Researcher: A glutamate juts from a loop in this site, with an aspartate beside it. The target is a bacterial CENP-V/GFA domain-containing protein, and the binder is an antibody Fv.

Target: MQIDGGCHCGRITYQAQIDPDRVSICHCTDCQTLTGSPFRVTVICAAEDVRLTAGSPRRYTKLGDNGRPRHQHFCSDCGTPLFSSGEGGGDWGIRWGSIRQRDRLSPRRQIWCGSAVGWLDQITGLPGRPGD

Starting design: VH: EVQLQESGPSLVKPSQTLSLTCSVTGDTSTELLWSWIRKFPGNKLEYMGYISLYGDTYYHPSLKSRISITRDTSKNQHYLQLSSVTTEDTATYYCANLQRDYWGEGTLVTVSA VL: DIVLTQSPATLSVTPGDSVSLSCRASQSVTTFLHWYQQKSHESPRLLIKYATQSVSGIPSRFSGSGSGTDFTLSINSVETEDFGMYFCQQSRSSPLTFGGGTKLEIK

Co-folded model of the target and the binder:
Amino acid sequence: MQIDGGCHCGRITYQAQIDPDRVSICHCTDCQTLTGSPFRVTVICAAEDVRLTAGSPRRYTKLGDNGRPRHQHFCSDCGTPLFSSGEGGGDWGIRWGSIRQRDRLSPRRQIWCGSAVGWLDQITGLPGRPGD
Amino acid sequence: EVQLQESGPSLVKPSQTLSLTCSVTGDTSTELLWSWIRKFPGNKLEYMGYISLYGDTYYHPSLKSRISITRDTSKNQHYLQLSSVTTEDTATYYCANLQRDYWGEGTLVTVSA
Amino acid sequence: DIVLTQSPATLSVTPGDSVSLSCRASQSVTTFLHWYQQKSHESPRLLIKYATQSVSGIPSRFSGSGSGTDFTLSINSVETEDFGMYFCQQSRSSPLTFGGGTKLEIK
Repeated sequence: MQIDGGCHCGRITYQAQIDPDRVSICHCTDCQTLTGSPFRVTVICAAEDVRLTAGSPRRYTKLGDNGRPRHQHFCSDCGTPLFSSGEGGGDWGIRWGSIRQRDRLSPRRQIWCGSAVGWLDQITGLPGRPGD
Repeated sequence: EVQLQESGPSLVKPSQTLSLTCSVTGDTSTELLWSWIRKFPGNKLEYMGYISLYGDTYYHPSLKSRISITRDTSKNQHYLQLSSVTTEDTATYYCANLQRDYWGEGTLVTVSA
Repeated sequence: DIVLTQSPATLSVTPGDSVSLSCRASQSVTTFLHWYQQKSHESPRLLIKYATQSVSGIPSRFSGSGSGTDFTLSINSVETEDFGMYFCQQSRSSPLTFGGGTKLEIK
């Protein structure tokens, strides 16, 4: 599946080829902090299958739970997260929210479920409005 | 237009370090990955690894103990070092950007006493 | 590592013939399979990406098919400039791997 995406302000754009079966949710608390959301949704692909078409992200590096560096790539102007990668690994994660075709990409698996927020299954029962 | 050119010695003795330079011309500000690929006698191609825009590296597991890929962004160059070479490392070495299908002309390196 | 097996190893043809080159993967690569041409003393050139996608500047006589483990590069009406080596390459799983190649030669 060919996709394109970018940051909210439009300064960074990219293209990629992805497998729509490789969409993953991570519930770990680092992912909650890094996204400001209950979980992170990522499309996993090879680094060679991603191509920038404009601009370049800034990198933030932290140690993962296994002590290896993990890199978060984001737009320094608008803050939109775009990619994640690990040192020495060939796979990159594309942040689902930056993908233009994201409405066709449903999660297929989840990890770190022990850290999942306890209210996730209550969302459909909350009062809702079609708009603001 | 982006162009790539490999340079370095064509003959290396066993146990020495093979050192190659890829010189890149053109606008490369958005290119994520610069890769090294080699072609052995008998037409076998091997992906050796890459260096990213941010300096991150990936190495083929069979080479990980011997390979180093580095870069100098001010010169728009990236470098391959392969230590402890044997005659089995005799190959044509290419630098490439696979996302854009950019390839250098290739350079034959012969490892021989 | 995913092993890509190309067949035949050599294919001898007359210009104007139509040919098919096979690539088989040791495990599924879905559609993450690419085809390269390499002529003598030249660098590889991408012909087909992601099994079936055309590449700008490549003649329409080149086409790709397949998914999973079995892939085919088709050349309709071979021209004299088409003789050389053809490689498949997968990007589904690290490390990236290439097939052993098929030599297309004049009969």

Modeller: That acidic pair is Glu48 and Asp49. Nothing here is measured: structures are predicted, and each effect is judged by how the model rates the interface. Numbering runs sequentially along each chain. Binder residues are marked heavy or light, and the rest are the target's. The best design so far is the template.

Researcher: What does heavy Leu32→Ile do? The leucine rests against Val50, Leu52 and Trp92.

Modeller: It is computed to be neutral, so leucine stays. Isoleucine keeps those contacts and reaches Arg51, suggesting that this hydrophobic patch accepts either shape.

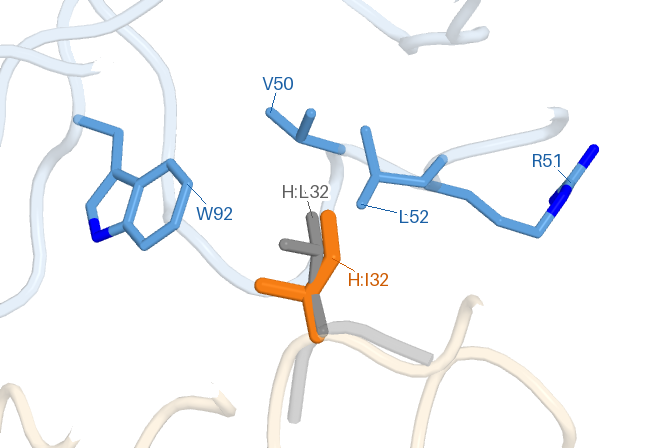
Heavy Leu32→Ile beside Val50, Leu52 and Trp92, with the old side chain gray, the new orange and target residues blue. Only one of the repeated predictions is pictured each time, with dashes for its possible hydrogen bonds; the discussion ignores those that don't recur across predictions.

Researcher: And heavy Asp56→Ala? The aspartate forms a salt bridge with Arg59 and touches His71.

Modeller: That is computed to be strongly unfavorable, with no reliable placement of the antibody. A short polar side chain probably matters beside these residues.

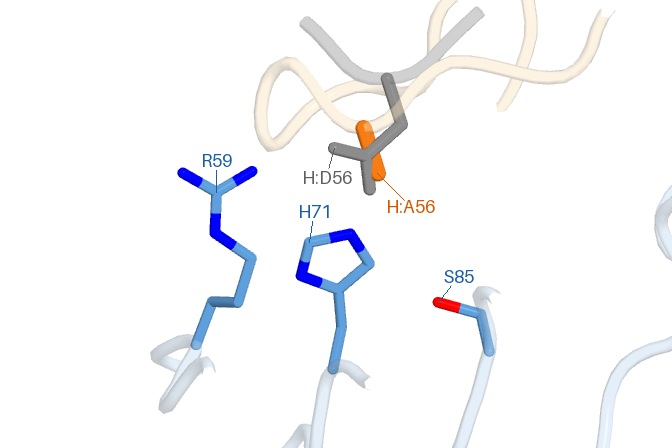
Heavy Asp56→Ala near Arg59, His71 and Ser85.

Researcher: Light Ser94 only grazes Gly90 and Asp91. What about Ser94→Arg?

Modeller: The computed effect is neutral, and the template stands. Arginine pairs with Glu48 and hydrogen-bonds to the Gly89 backbone, but heavy Tyr47 loses its bond to Glu48, and heavy Ser29 its bond to Ser56. Gains and losses may cancel.

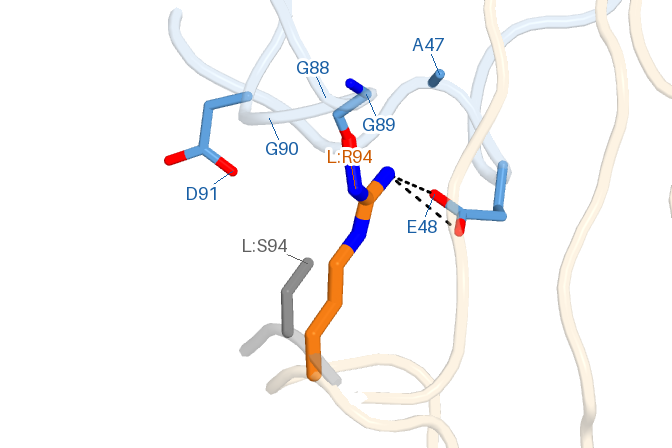
Light Ser94→Arg near Glu48, Gly89 and Gly90.

Researcher: Suppose light Ser94→Arg comes with heavy Ser52→Asp and light Tyr50→Ala. The heavy serine has no steady partner, while the tyrosine touches Gln17 and hydrogen-bonds to Asp49.

Modeller: Together they are computed to be favorable, and all enter the template. Arginine bridges to Glu48 and bonds to the Gly90 backbone, aspartate brushes Trp92, and alanine keeps Gln17. Since arginine alone is neutral, the gain presumably needs at least one of its companions.

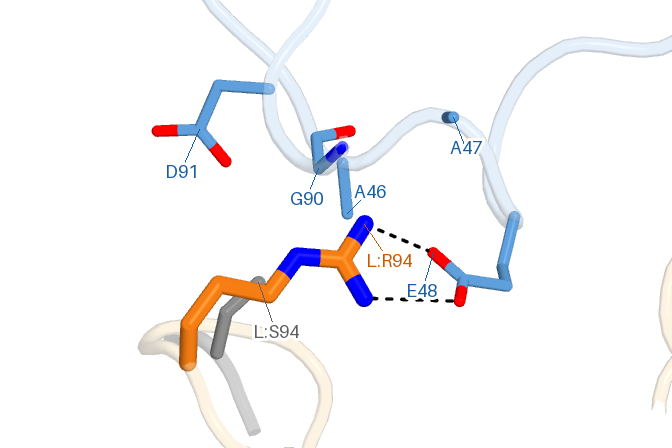
Light Ser94→Arg beside Glu48, Gly90 and Asp91.

Researcher: How about heavy Asp56→Tyr, heavy Tyr58→Phe and light Phe32→Tyr? The old residues meet, respectively, Arg59 and His71, the Gly88–Gly90 loop, and Gln17–Asp19 plus Asp49.

Modeller: This design is computed to be strongly unfavorable and finds no dependable pose. Replacing the aspartate is a plausible cause, given the alanine result, but these mutations are not separated.

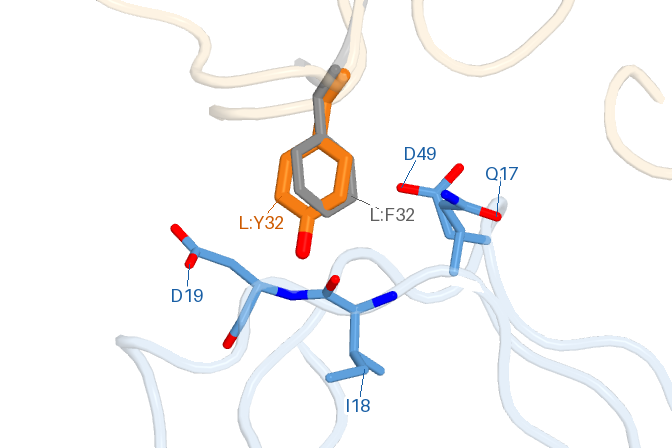
Light Phe32→Tyr, laid onto the earlier pose, near Gln17, Ile18, Asp19 and Asp49.

Researcher: Light Ser91 hydrogen-bonds to Asp49. What follows from Ser91→Arg?

Modeller: It is computed to be favorable and is carried forward. Arginine forms a salt bridge with Asp49 and bonds to the Glu48 backbone. Its positive charge likely complements the acidic pair better than a hydroxyl does.

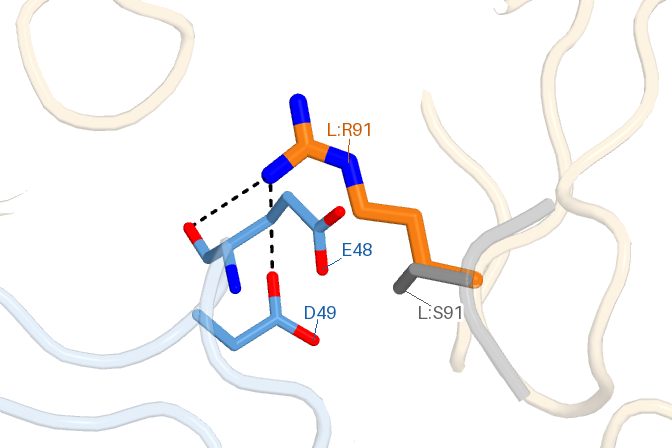
Light Ser91→Arg with Glu48 and Asp49.

Researcher: And heavy Tyr54→Thr? Tyrosine bonds to the Pro57 backbone and lies against Arg59 and His73.

Modeller: Threonine is computed to be favorable and joins the template. It touches Arg59 and hydrogen-bonds to His71, while heavy Leu53 reaches Trp92. The smaller residue may let the loop settle differently. Heavy Asp56 loses its salt bridge to Arg59, so that pairing appears dispensable here.

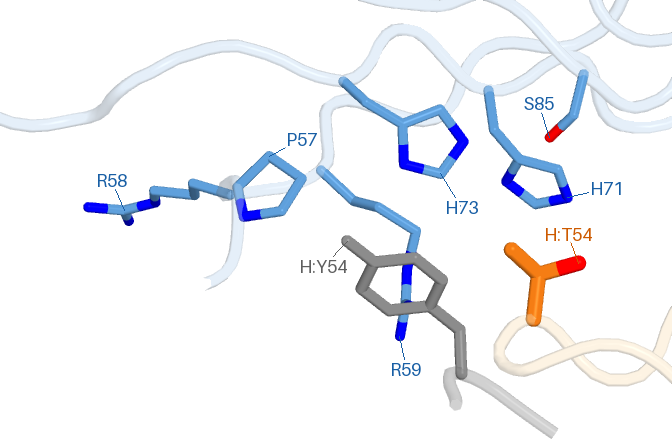
Heavy Tyr54→Thr among Pro57, Arg59, His71 and His73.

Researcher: What about heavy Leu32→Gly, where leucine covers Val50, Arg51, Leu52 and Trp92?

Modeller: The computed effect is strongly unfavorable. Glycine holds no steady contact, and nearby heavy Thr30 loses Leu52. The hydrophobic patch seems to need a substantial side chain over it.

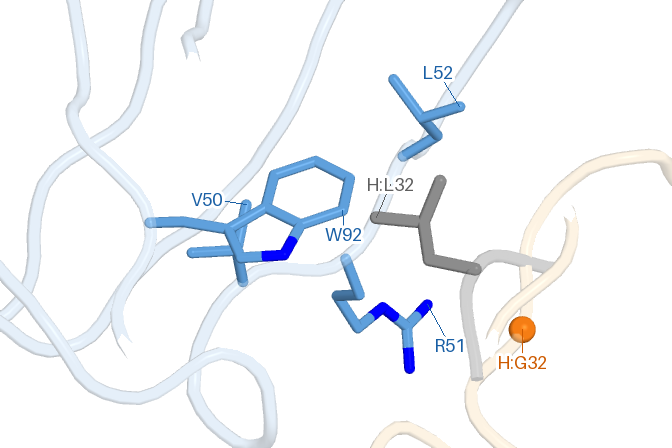
Heavy Leu32→Gly facing Val50, Arg51, Leu52 and Trp92.

Researcher: Consider heavy Tyr50→Val, light Phe32→Trp and light Arg91→Trp. Tyrosine touches Ala47, Glu48 and Gly90, phenylalanine lies along Gln17–Asp19, and arginine pairs with Asp49.

Modeller: The set is computed to be strongly unfavorable, leaving the pose uncertain. Lost charge pairing or crowding by the tryptophans could contribute, but no single mutation can be blamed.

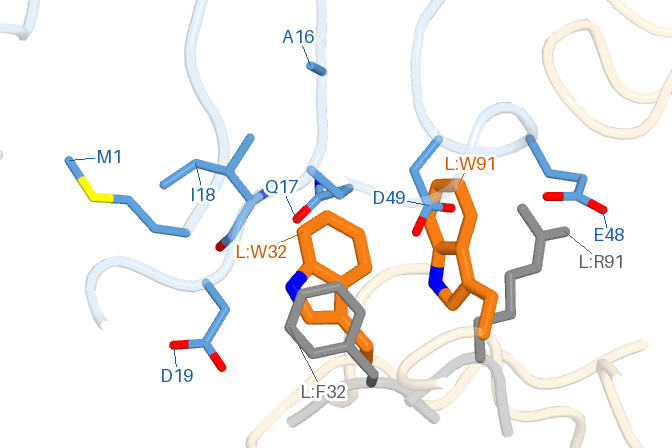
Light Phe32→Trp and Arg91→Trp, laid onto the earlier pose, near Gln17, Asp19, Glu48 and Asp49.

Researcher: Take heavy Ser29→Thr, heavy Leu32→Phe and light Phe32→Leu. Serine's backbone bonds to Ser56, leucine covers the hydrophobic patch, and phenylalanine meets Gln17–Asp19.

Modeller: Computed to be favorable, this becomes the template. The new residues keep largely the same partners. Elsewhere, heavy Leu98 gains Glu48, light Thr30 gains Asp19, and light Thr31 bonds to the Met1 backbone. The mutations may jointly adjust how the antibody sits.

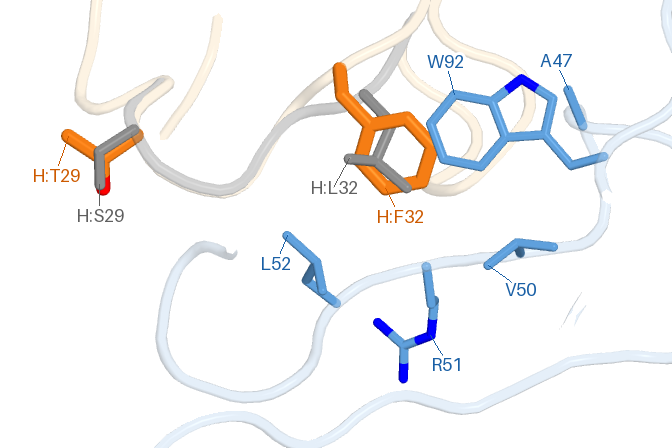
Heavy Leu32→Phe and Ser29→Thr, with Val50, Leu52 and Trp92.

Researcher: Heavy Thr30 touches Leu52. What does Thr30→Met do?

Modeller: It is computed to be favorable, and the template takes it. Methionine stretches along Leu52, Thr53, Ala54 and Gly55, so its flexible chain probably covers surface that threonine cannot.

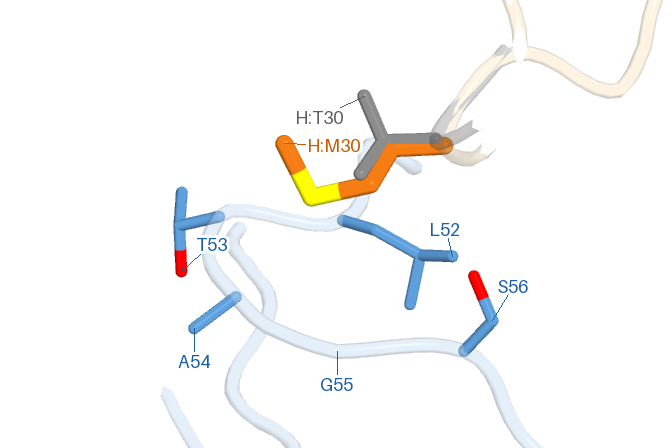
Heavy Thr30→Met near Leu52 through Ser56.

Researcher: And heavy Tyr58→His, heavy Arg100→Trp and light Arg91→Met? Tyrosine rests on Gly89 and Gly90. The heavy arginine bonds to the Leu52 backbone near the like-charged Arg51, and the light one engages the acidic pair.

Modeller: That combination is computed to be strongly unfavorable, with no trustworthy pose. Losing the Asp49 salt bridge may outweigh any relief of repulsion, though the other mutations could also hurt.

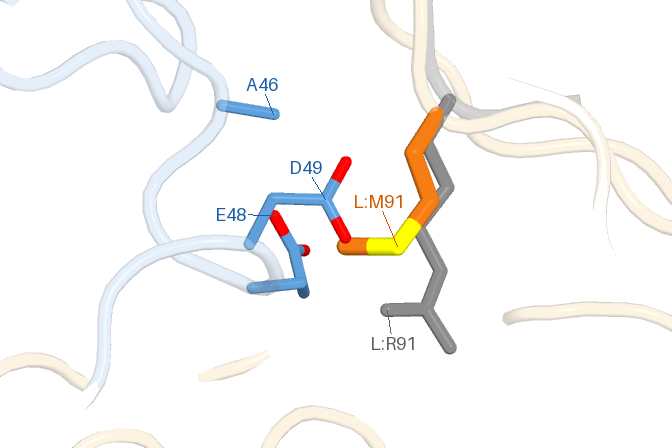
Light Arg91→Met, laid onto the earlier pose, near Ala46, Glu48 and Asp49.

Researcher: What of heavy Tyr50→Trp, heavy Asp52→Ile and light Arg94→Gln? Tyrosine and arginine both contact Glu48 and bond to the glycine loop's backbone, while aspartate skims Trp92.

Modeller: They are computed to be strongly unfavorable together. Isoleucine settles against Trp92, but tryptophan and glutamine lack those backbone bonds, and the Glu48 salt bridge becomes a hydrogen bond. The added packing apparently cannot repay the polar losses.

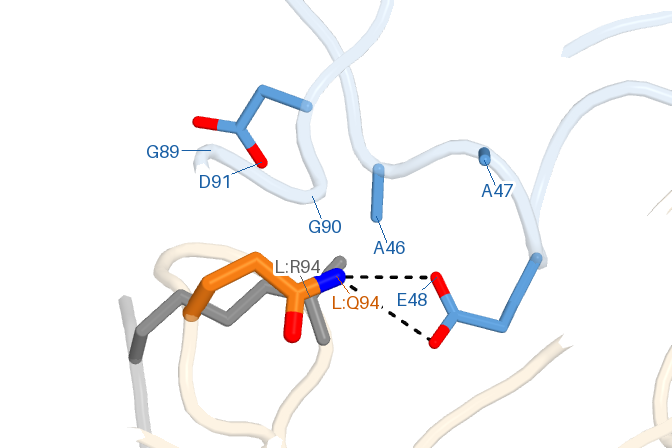
Light Arg94→Gln near Glu48, Gly89 and Gly90.

Researcher: Light Leu96 leans on Glu48. How does Leu96→Met fare?

Modeller: It is computed to be neutral and is not kept. Methionine makes the same contact, which may suffice even though light Arg91 and light Arg94 lose bonds to the target backbone.

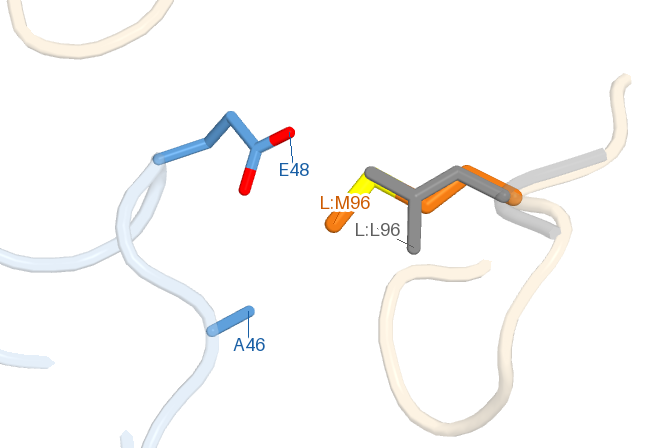
Light Leu96→Met beside Ala46 and Glu48.

Researcher: Heavy Leu98 also touches Glu48. What about Leu98→Met?

Modeller: The prediction is essentially unchanged, so leucine remains. Methionine meets Glu48 too, and similar nonpolar bulk seems to serve equally.

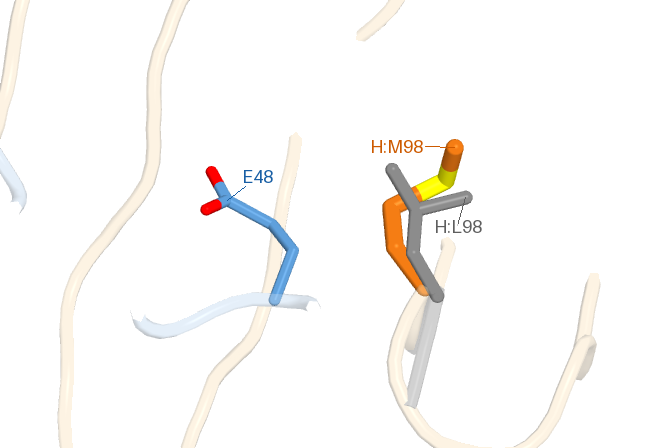
Heavy Leu98→Met beside Glu48.

Researcher: Consider heavy Thr54→Val, light Arg94→Ile and light Leu96→Trp. Threonine bonds to His71, arginine to Glu48 and the glycine loop, and leucine flanks Glu48.

Modeller: The design is computed to be strongly unfavorable and cannot be placed with confidence. Removing polar partners while adding bulk beside Glu48 is a likely cause, with individual shares unknown.

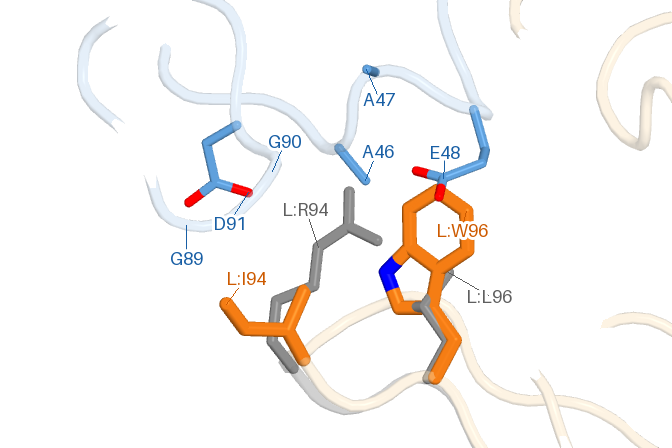
Light Arg94→Ile and Leu96→Trp, laid onto the earlier pose, near Glu48, Gly89 and Gly90.

Researcher: Heavy Gln99 hydrogen-bonds to the backbones of Ala47 and Val50. What does Gln99→His do?

Modeller: This mutation is computed to be strongly unfavorable. Histidine touches Glu48, Val50 and Arg51 but loses those bonds. Its rigid ring probably cannot match the reach and geometry of glutamine's amide.

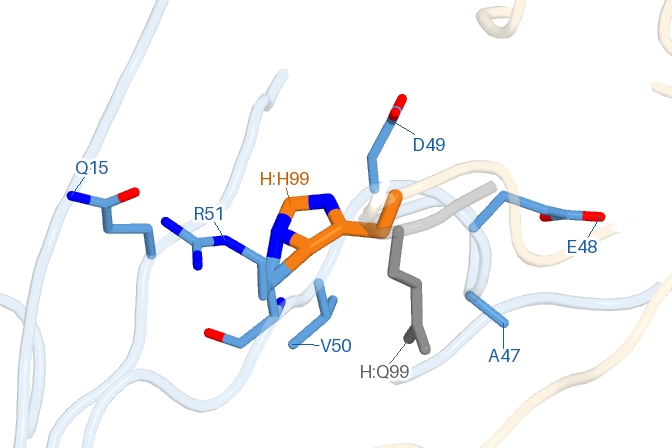
Heavy Gln99→His among Ala47, Glu48, Val50 and Arg51.

Researcher: Which design is best overall?

Modeller: The template that gains heavy Met30, computed to be far more favorable than the start. It also carries heavy Thr29, Phe32, Asp52 and Thr54, and light Leu32, Ala50, Arg91 and Arg94.

Final design: VH: EVQLQESGPSLVKPSQTLSLTCSVTGDTTMEFLWSWIRKFPGNKLEYMGYIDLTGDTYYHPSLKSRISITRDTSKNQHYLQLSSVTTEDTATYYCANLQRDYWGEGTLVTVSA VL: DIVLTQSPATLSVTPGDSVSLSCRASQSVTTLLHWYQQKSHESPRLLIKAATQSVSGIPSRFSGSGSGTDFTLSINSVETEDFGMYFCQQRRSRPLTFGGGTKLEIK

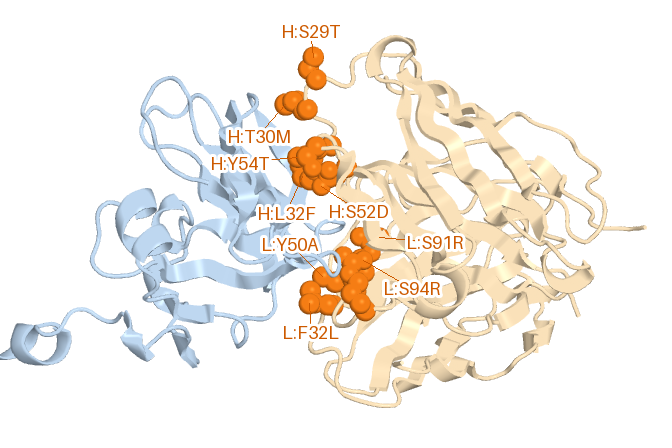
The whole final complex, with the target pale blue, the binder pale orange and side chains that differ from the start as orange spheres.

Researcher: So what does this target want from a binder?

Modeller: The predictions favor positive charge at the acidic pair, with light Arg91 facing Asp49 and light Arg94 facing Glu48, although the latter is favorable only in combination. They favor glutamine at heavy 99 to bond with the neighboring backbone, a sizable hydrophobic residue at heavy 32 over Val50, Leu52 and Trp92, and a long nonpolar chain at heavy 30. Near His71 they favor short polar residues, heavy Thr54 and heavy Asp56. Either leucine or methionine can flank Glu48 at heavy 98 and light 96.

They argue against stripping the side chain from heavy 32 or heavy 56, and against histidine at heavy 99. Every design replacing light Arg91 or light Arg94 is also computed to be strongly unfavorable, but those carry other mutations, so that warning is less certain.